# Fitting a nanobody to phosphoribosylpyrophosphate synthetase

How does a binder cover greasy side chains while satisfying the polar groups right beside them? That is the problem at this site on bacterial phosphoribosylpyrophosphate synthetase, where leucine and valines on a helix lie near strands carrying acidic side chains and backbone groups available for hydrogen bonding.

The target sequence is: MKAIAIPYLKTLVECVNKMVTDGYTEDFTVADGKLKSLKTEKLYSPAEVSVVNFFRFEGQSDPQDNSILYAIETSDGAKGTLIDAYGPYADENISKFMTEVEKMEKKPRSEK

The starting nanobody is: EVQLVESGGGLVQAGGSLRLSCVASGIISSNDLYAWYRQPPGNERDWVATILRSFLKYADSVKGRFTVSRDNAKNTLYLQMNSLEPEDTATYYCWDEKNQIWGQGTLVTVSS

Backbone model:
Amino acid sequence: MKAIAIPYLKTLVECVNKMVTDGYTEDFTVADGKLKSLKTEKLYSPAEVSVVNFFRFEGQSDPQDNSILYAIETSDGAKGTLIDAYGPYADENISKFMTEVEKMEKKPRSEK
Amino acid sequence: EVQLVESGGGLVQAGGSLRLSCVASGIISSNDLYAWYRQPPGNERDWVATILRSFLKYADSVKGRFTVSRDNAKNTLYLQMNSLEPEDTATYYCWDEKNQIWGQGTLVTVSS
Repeated sequence: MKAIAIPYLKTLVECVNKMVTDGYTEDFTVADGKLKSLKTEKLYSPAEVSVVNFFRFEGQSDPQDNSILYAIETSDGAKGTLIDAYGPYADENISKFMTEVEKMEKKPRSEK
Repeated sequence: EVQLVESGGGLVQAGGSLRLSCVASGIISSNDLYAWYRQPPGNERDWVATILRSFLKYADSVKGRFTVSRDNAKNTLYLQMNSLEPEDTATYYCWDEKNQIWGQGTLVTVSS
């Protein structure tokens, strides 16, 4: 189930703090085509990653402030956030990774 | 009350480097948004860089030359400025989004 923007979460910072309160405490990034936990330095392939929610934010006075937050759960139970620019300024490495995650979510469960 | 104090500005030759520091009187959090802005002489204050958790964003004019970072143990934000150009001449300010507080600024002058 895809989340829609939650009206009471008006800023990226509010969303980050809500996600941390909900147990999504890890800070994830993308390195070498994999999701990296900055806490443990563990790397996850796209097949090991589930996007359980995402939230988009638009800046009021600067379109370059557009961002997106992904709420992520990994196959080994890690929970955290991945934050990126949204739109034309999005990180290509993150975009490529998220495209692969999306492909895995669409595949039949014949892969392990 | 939270206060921000910038330092590290000065006169530098084009092509040189400077590292600016922004020390907060209170505790800074990786879950809060901080930014660097600059005000060139006779001009309006322009956004330079943003940091929130591992999410870093830069203005096009400084991308690849400037790096923002945070040291939570020292309650300090940094702006590493490399390959400086005369157009980088400005007073640089750090900004705390949560408290809506600016620092006093530090002047950077880049000579040709």

Residues are numbered sequentially along each chain, not by an antibody scheme. All structures and binding changes here are computed predictions, not observations.

At the start, the nanobody's CDR1 loop rests against the target helix carrying Val13, Val16 and Asn17. CDR2 reaches from that helix to the strands around Asp27 and Ile83. Each step modifies the current lead, the best design so far.

## Along the target helix

What does L33M+S54T+E97Y do to the starting design? It is predicted to bind far more weakly. The binder's Leu33 and Glu97 originally border the target's Val13, while Ser54 in CDR2 hydrogen-bonds to the target's Asp27 and Phe28 backbone. The variant has no reliable modelled pose, and the loss cannot be assigned to any one replacement.

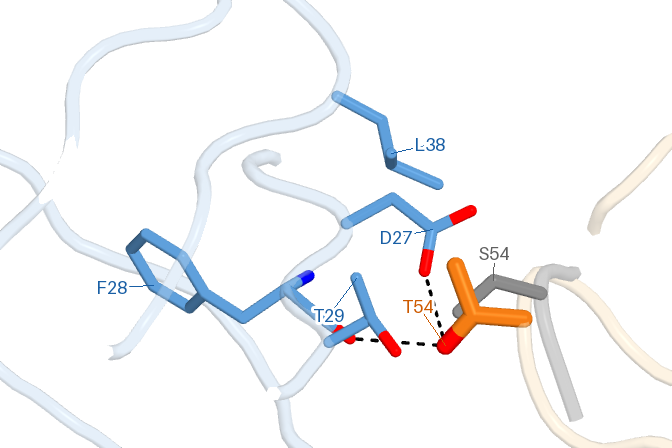
S54T near the target's Asp27 and Phe28, with the old side chain gray, the new one orange and target residues blue. Dashes in these pictures mark polar contacts in a single prediction; the text counts only contacts that most of the models share.

How does D32N in CDR1 fare? It is expected to enhance affinity and becomes the current lead. Asp32 only grazes the target's Asn17, and Asn32 grazes both Asn17 and Val13. Such light contacts explain little, though a neutral amide may be easier than a charged carboxylate to place near a hydrophobic surface.

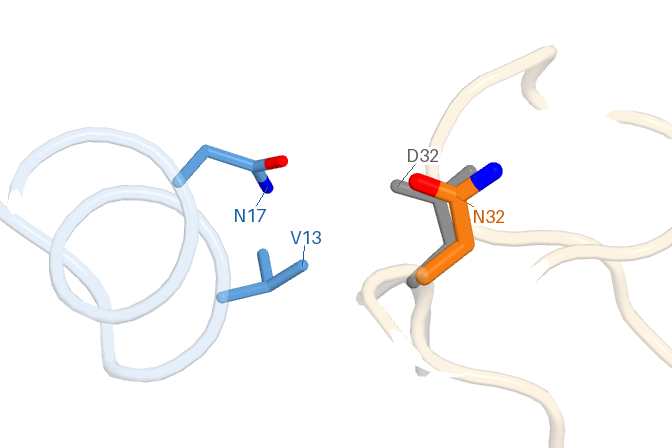
D32N beside the target's Val13 and Asn17.

What about L52R in CDR2? This is expected to be a much weaker binder. Leu52 nestles against the target's Leu12, Val13 and Val16, whereas the arginine variant finds no convincing pose. A long, charged side chain is probably a poor match for this greasy patch.

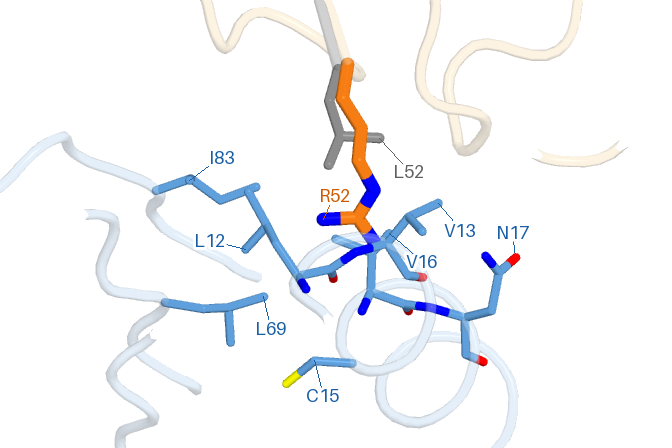
L52R laid onto the lead's pose, near the target's Leu12, Val13 and Val16.

Does L33A in CDR1 make a difference? It scores about level with the current lead, which stays. Leu33 lies against the target's Val13 and Gln64; alanine merely brushes Val13, while the binder's Leu52 picks up the target's Ile83. Either the leucine at 33 contributes little or the new contact offsets its loss.

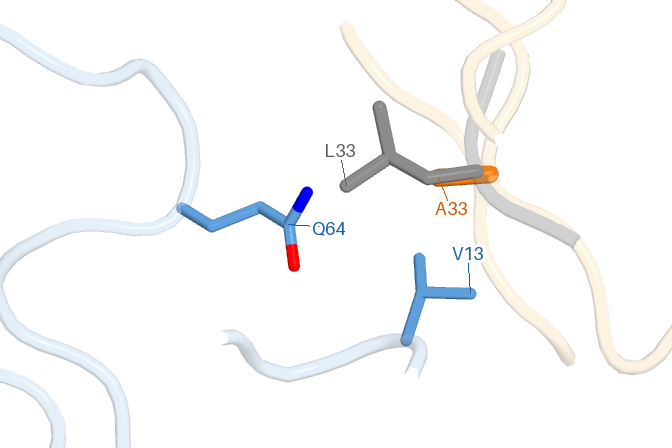
L33A with the target's Val13 and Gln64.

## Across CDR2 and CDR1

What happens with T50Y+S54M+F55A, all in CDR2? The combination is expected to hurt badly, and no dependable pose emerges. In the lead, Thr50 touches the target's Pro63, Ser54 bonds to its Asp27, and Phe55 covers its Leu12, Ser67, Ile83, Asp84 and Ala85. Added bulk, a missing hydroxyl and a missing ring are all plausible causes.

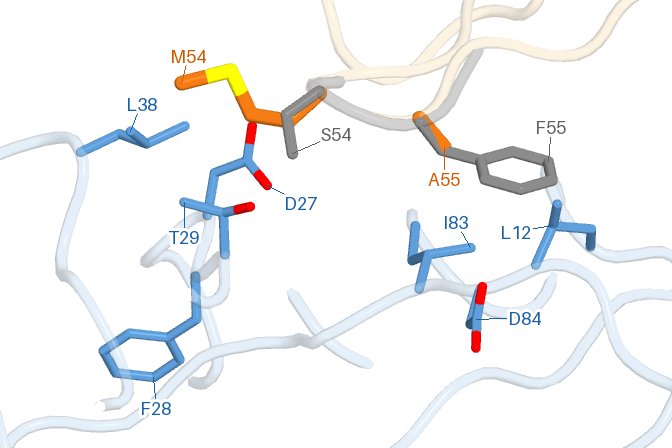
F55A and S54M laid onto the lead's pose, near the target's Asp27, Ile83 and Asp84.

Where does N31I+L33I+R53Q land? It scores far below the current lead and cannot be placed with confidence. Besides reshaping Leu33, it alters two hydrogen-bonding residues. Asn31 in CDR1 bonds through its backbone to the target's Asn17, and Arg53 in CDR2 bonds to the target's Thr81 and the backbone of Thr25 and Glu26. Glutamine is shorter and uncharged, but this step cannot isolate its effect.

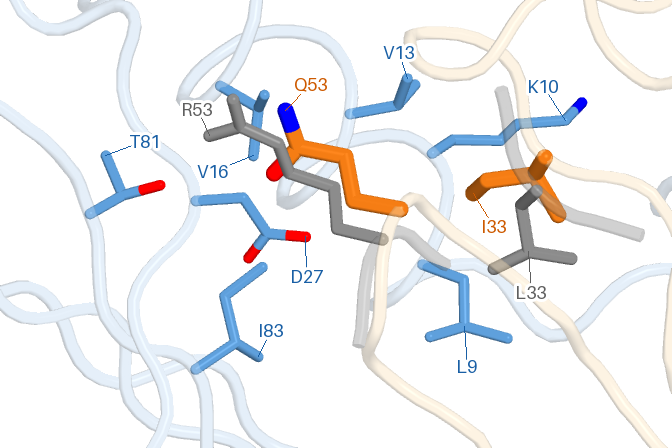
R53Q and L33I with the target's Val13, Val16, Asp27 and Thr81.

And L33F+F55P+K57L? A large drop in affinity is predicted, with no trustworthy pose. Position 33 gains a ring near the target's Val13, position 55 loses the ring covering the target's Ile83, and position 57 in CDR2 loses the amine that bonds to the target's Asp65 backbone. Proline could also distort the loop. The individual effects remain unresolved.

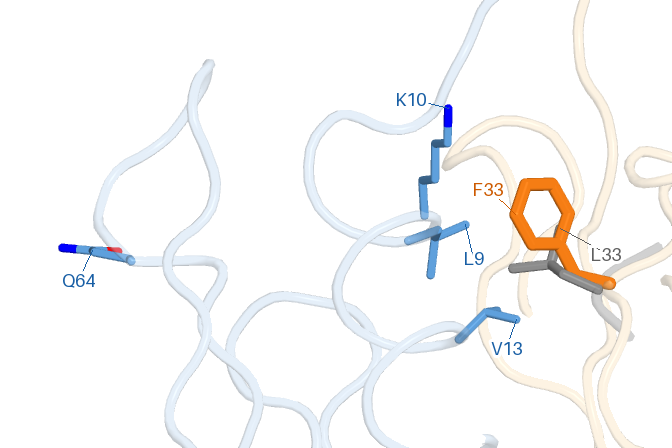
L33F near the target's Val13 and Gln64.

How does S30N+K57P+N99H compare? It is predicted to bind more weakly. Positions 30 in CDR1 and 99 in CDR3 make no lasting target contact before or after. Pro57 gives up lysine's bond to the target's Asp65 and only skims Gln64, which the binder's Leu33 also releases. New contacts, including framework Trp47 against that glutamine, apparently do not compensate. Proline is a reasonable suspect, though it is not tested alone.

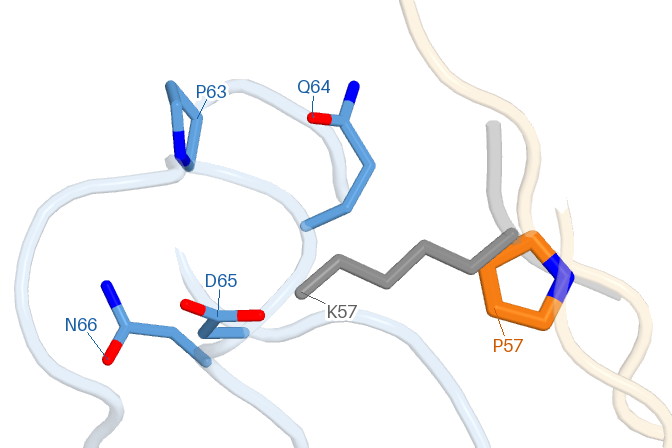
K57P beside the target's Gln64 and Asp65.

## Between the helix and the strands

What is the effect of N31G? It is expected to reduce affinity sharply. Asn31 rests on the target's Val16 and makes a backbone hydrogen bond to its Asn17; glycine keeps only faint contact with Val13 and Asn17. The binder's Leu52 also slips off Val16. Although glycine has the backbone atoms for that bond, the asparagine side chain may be what holds them in position.

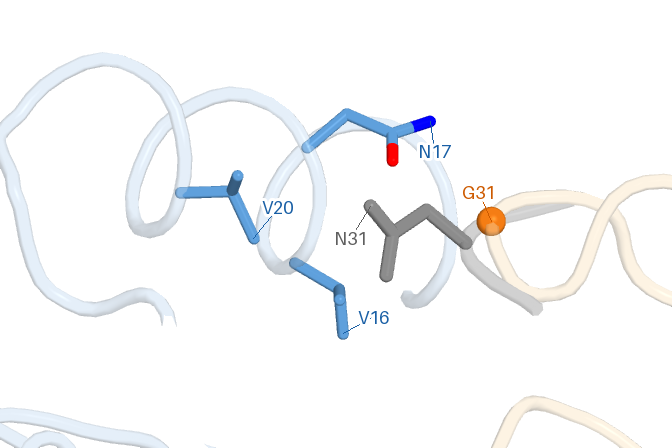
N31G with the target's Val16, Asn17 and Val20.

How does S54R turn out? The variant is expected to be a far weaker binder, with no settled pose. Arginine might seem a natural partner for the target's Asp27, but Ser54 already bonds to it through both backbone and side chain. That close arrangement probably requires a small residue, consistent with the earlier combinations containing threonine or methionine here.

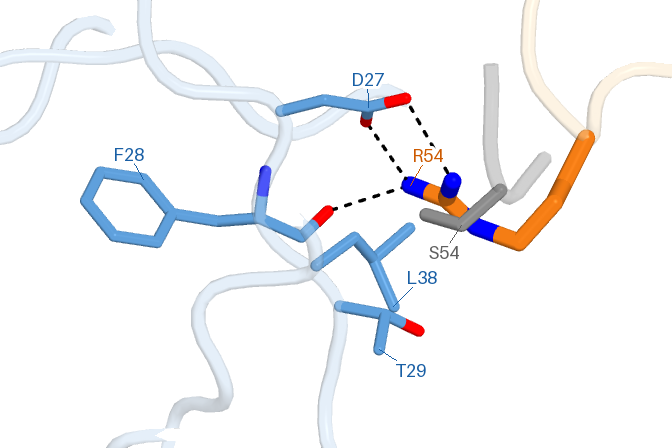
S54R near the target's Asp27, Phe28 and Thr29.

What comes of L33Y? This replacement is expected to hurt. Tyrosine meets the target's Val13 and Gln64 just as leucine does, and the binder's Lys57 gains a bond to the target's Pro63 backbone. However, the binder's Asn31 loses its bond to the target's Asn17. Since alanine is tolerated at 33, the trouble may be extra bulk nudging CDR1 out of place.

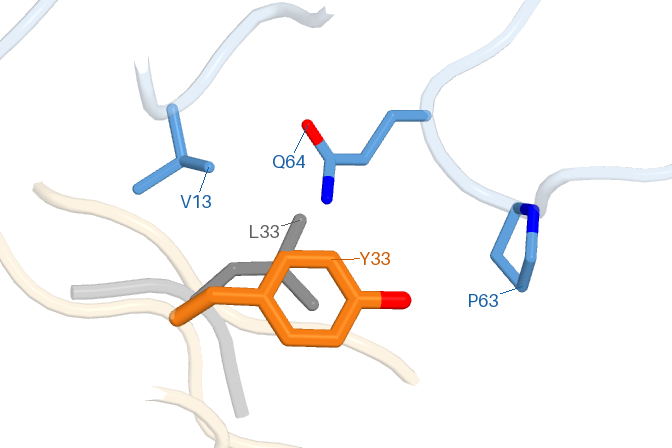
L33Y with the target's Val13, Pro63 and Gln64.

What does N31S bring? It scores below the current lead, though by less than glycine does. Serine lightly touches the target's Val13, Val16, Asn17 and Val20, but keeps neither asparagine's packing nor the backbone hydrogen bond. Several glancing contacts seem a poor substitute for one well-seated residue.

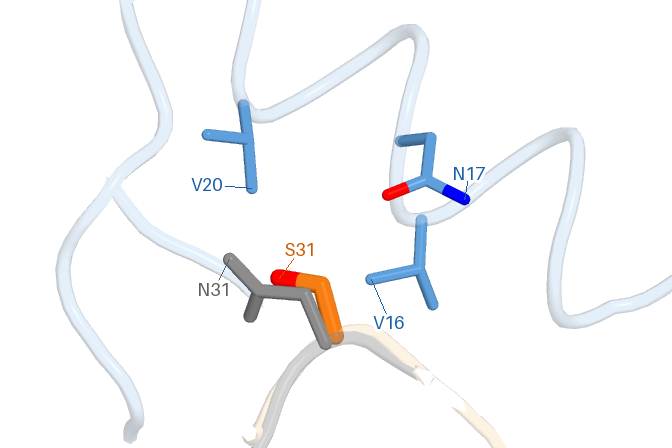
N31S beside the target's Val16, Asn17 and Val20.

How is L52M received? It is predicted to bind much more weakly and yields no credible pose. Methionine is hydrophobic and close to leucine in size, but unbranched and more flexible. The patch formed by the target's Leu12, Val13 and Val16 therefore seems to select for shape as well as greasiness.

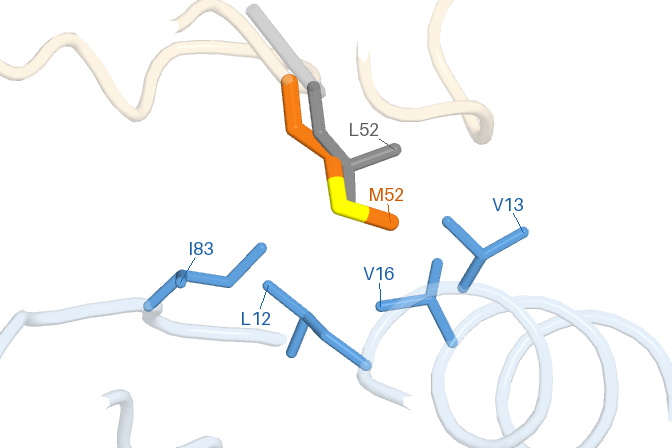
L52M with the target's Leu12, Val13, Val16 and Ile83.

## CDR2 and its surroundings

What follows from K57A? It is expected to reduce affinity greatly. Alanine cannot make lysine's bond to the target's Asp65 backbone and hardly reaches Gln64. The binder's Asn31 and Phe55 also lose their contacts with the target's Asn17 and Ser67, respectively, despite gains at Leu52 and Ser54. Position 57 may need enough side chain to support this edge of the interface.

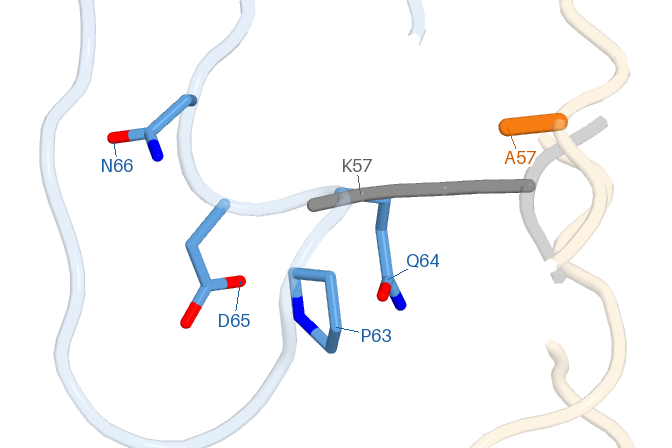
K57A near the target's Gln64 and Asp65.

Where does L52Y rank? It scores well below the current lead, a large loss. Tyrosine keeps the target's Leu12, Val13 and Val16 and adds Ile83, but its neighbors pay. The binder's Asn31 loses both Val16 and Asn17 on the target, and Arg53 loses its bond to the target's Thr25 backbone. The ring probably crowds them, so more contact at one position need not improve the whole interface.

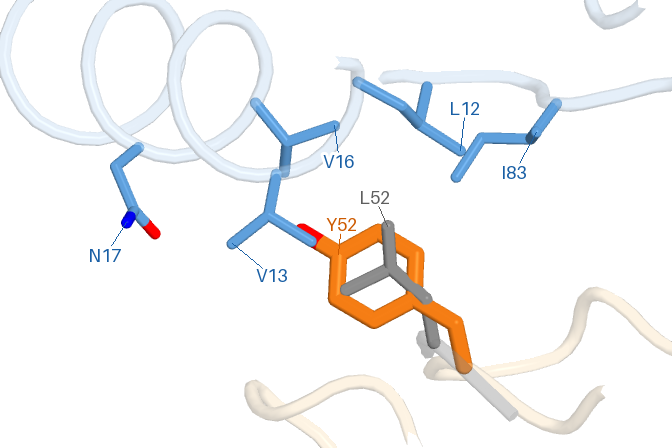
L52Y among the target's Leu12, Val13, Val16 and Ile83.

What does R53F do? It is expected to hurt severely, leaving the pose uncertain. Arg53 lies along the target's Val16 and Asp27 while hydrogen-bonding to Thr25, Glu26 and Thr81. Phenylalanine offers packing surface but no side-chain donors or positive charge, which likely makes it unsuitable for this polar corner.

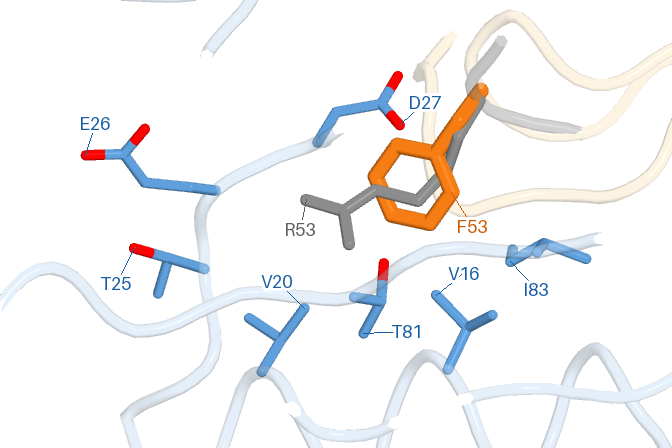
R53F laid onto the lead's pose, near the target's Thr25, Glu26, Asp27 and Thr81.

And what of R53G? Much weaker binding is predicted. The nanobody adopts a different pose, with Gly53 just brushing the target's Ile83 and none of arginine's hydrogen bonds left at this position. With both a ring and no side chain faring poorly, arginine's reach and donors appear to help fix the binder's orientation.

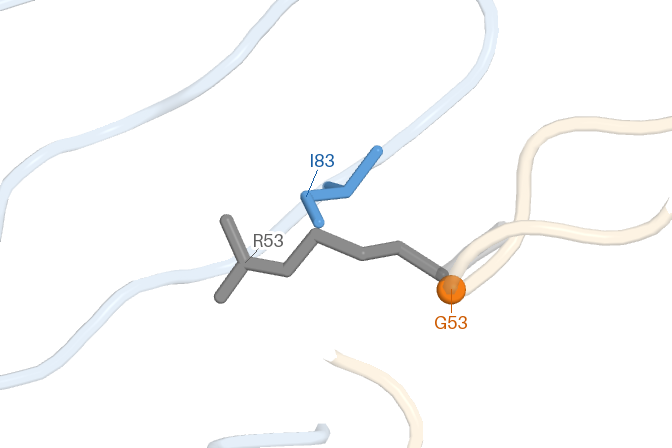
R53G near the target's Ile83, with the previous binder laid onto the variant's pose.

How does I28M+K57L+E97D perform? It is predicted to bind more tightly and becomes the current lead. Position 28 in CDR1 still has no steady target contact, and Asp97 in CDR3 rests on the target's Val13 as glutamate does. Leu57 trades lysine's hydrogen bond for packing against the target's Gln64, Ala85 and Tyr89. Framework Tyr37 gains bonds to the target's Asp62 and Gln64, while the binder's Leu33 loses its contacts and Arg53 leaves the target's Val16.

Leucine's broader packing could explain the gain, since alanine and proline offer little here. Still, no variant isolates it, and K57L also appears in an earlier combination that scores far below the lead.

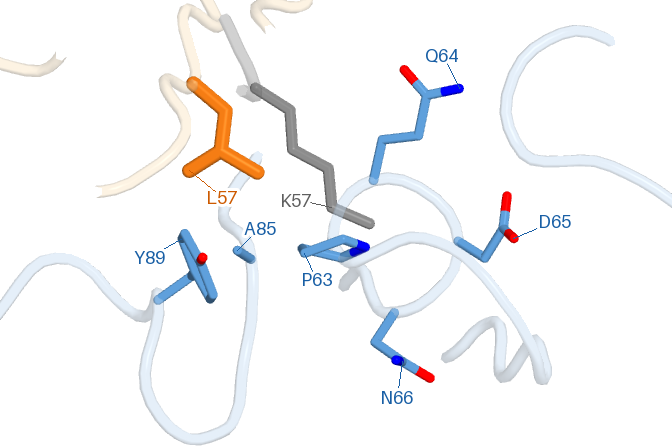
K57L with the target's Gln64, Asp65, Ala85 and Tyr89.

## The whole interface

The best design carries D32N plus I28M+K57L+E97D. It is expected to be a far stronger binder than the starting nanobody, although confidence in its modelled interface is only moderate.

Its sequence is: EVQLVESGGGLVQAGGSLRLSCVASGIMSSNNLYAWYRQPPGNERDWVATILRSFLLYADSVKGRFTVSRDNAKNTLYLQMNSLEPEDTATYYCWDDKNQIWGQGTLVTVSS

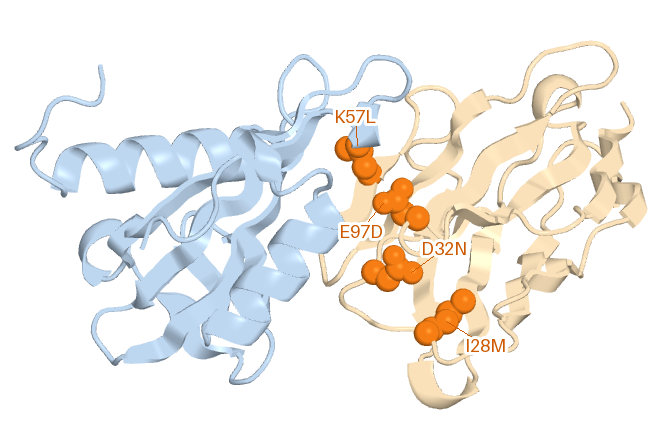
The complete final complex, with the target pale blue, the binder pale orange and side chains that differ from the start as orange spheres.

The predictions favor a binder built around CDR2. Position 52 suits leucine's compact, branched shape against the target's Leu12, Val16 and Ile83. Position 53 calls for arginine's long reach to the target's Thr25, Asp27 and Thr81, and position 54 for a small serine bonding to its Asp27 and Phe28. Phe55 covers the target's Ile83 through Ala85, though it is never replaced alone. In CDR1, the predictions favor Asn31 seated on the target's Val16 and Asn17, with neutral asparagine over aspartate at 32.

On the other flank, the favored design uses Leu57 with Tyr37, Trp47 and Thr50 to engage the target's Asp62 through Gln64, Ala85 and Tyr89. The predictions argue against shrinking 31 or 57, replacing Leu52 even with methionine or tyrosine, stripping the donors from 53, enlarging 54, or putting an aromatic ring at 33. Above all, they disfavor extra bulk that costs a neighbor its hydrogen bonds.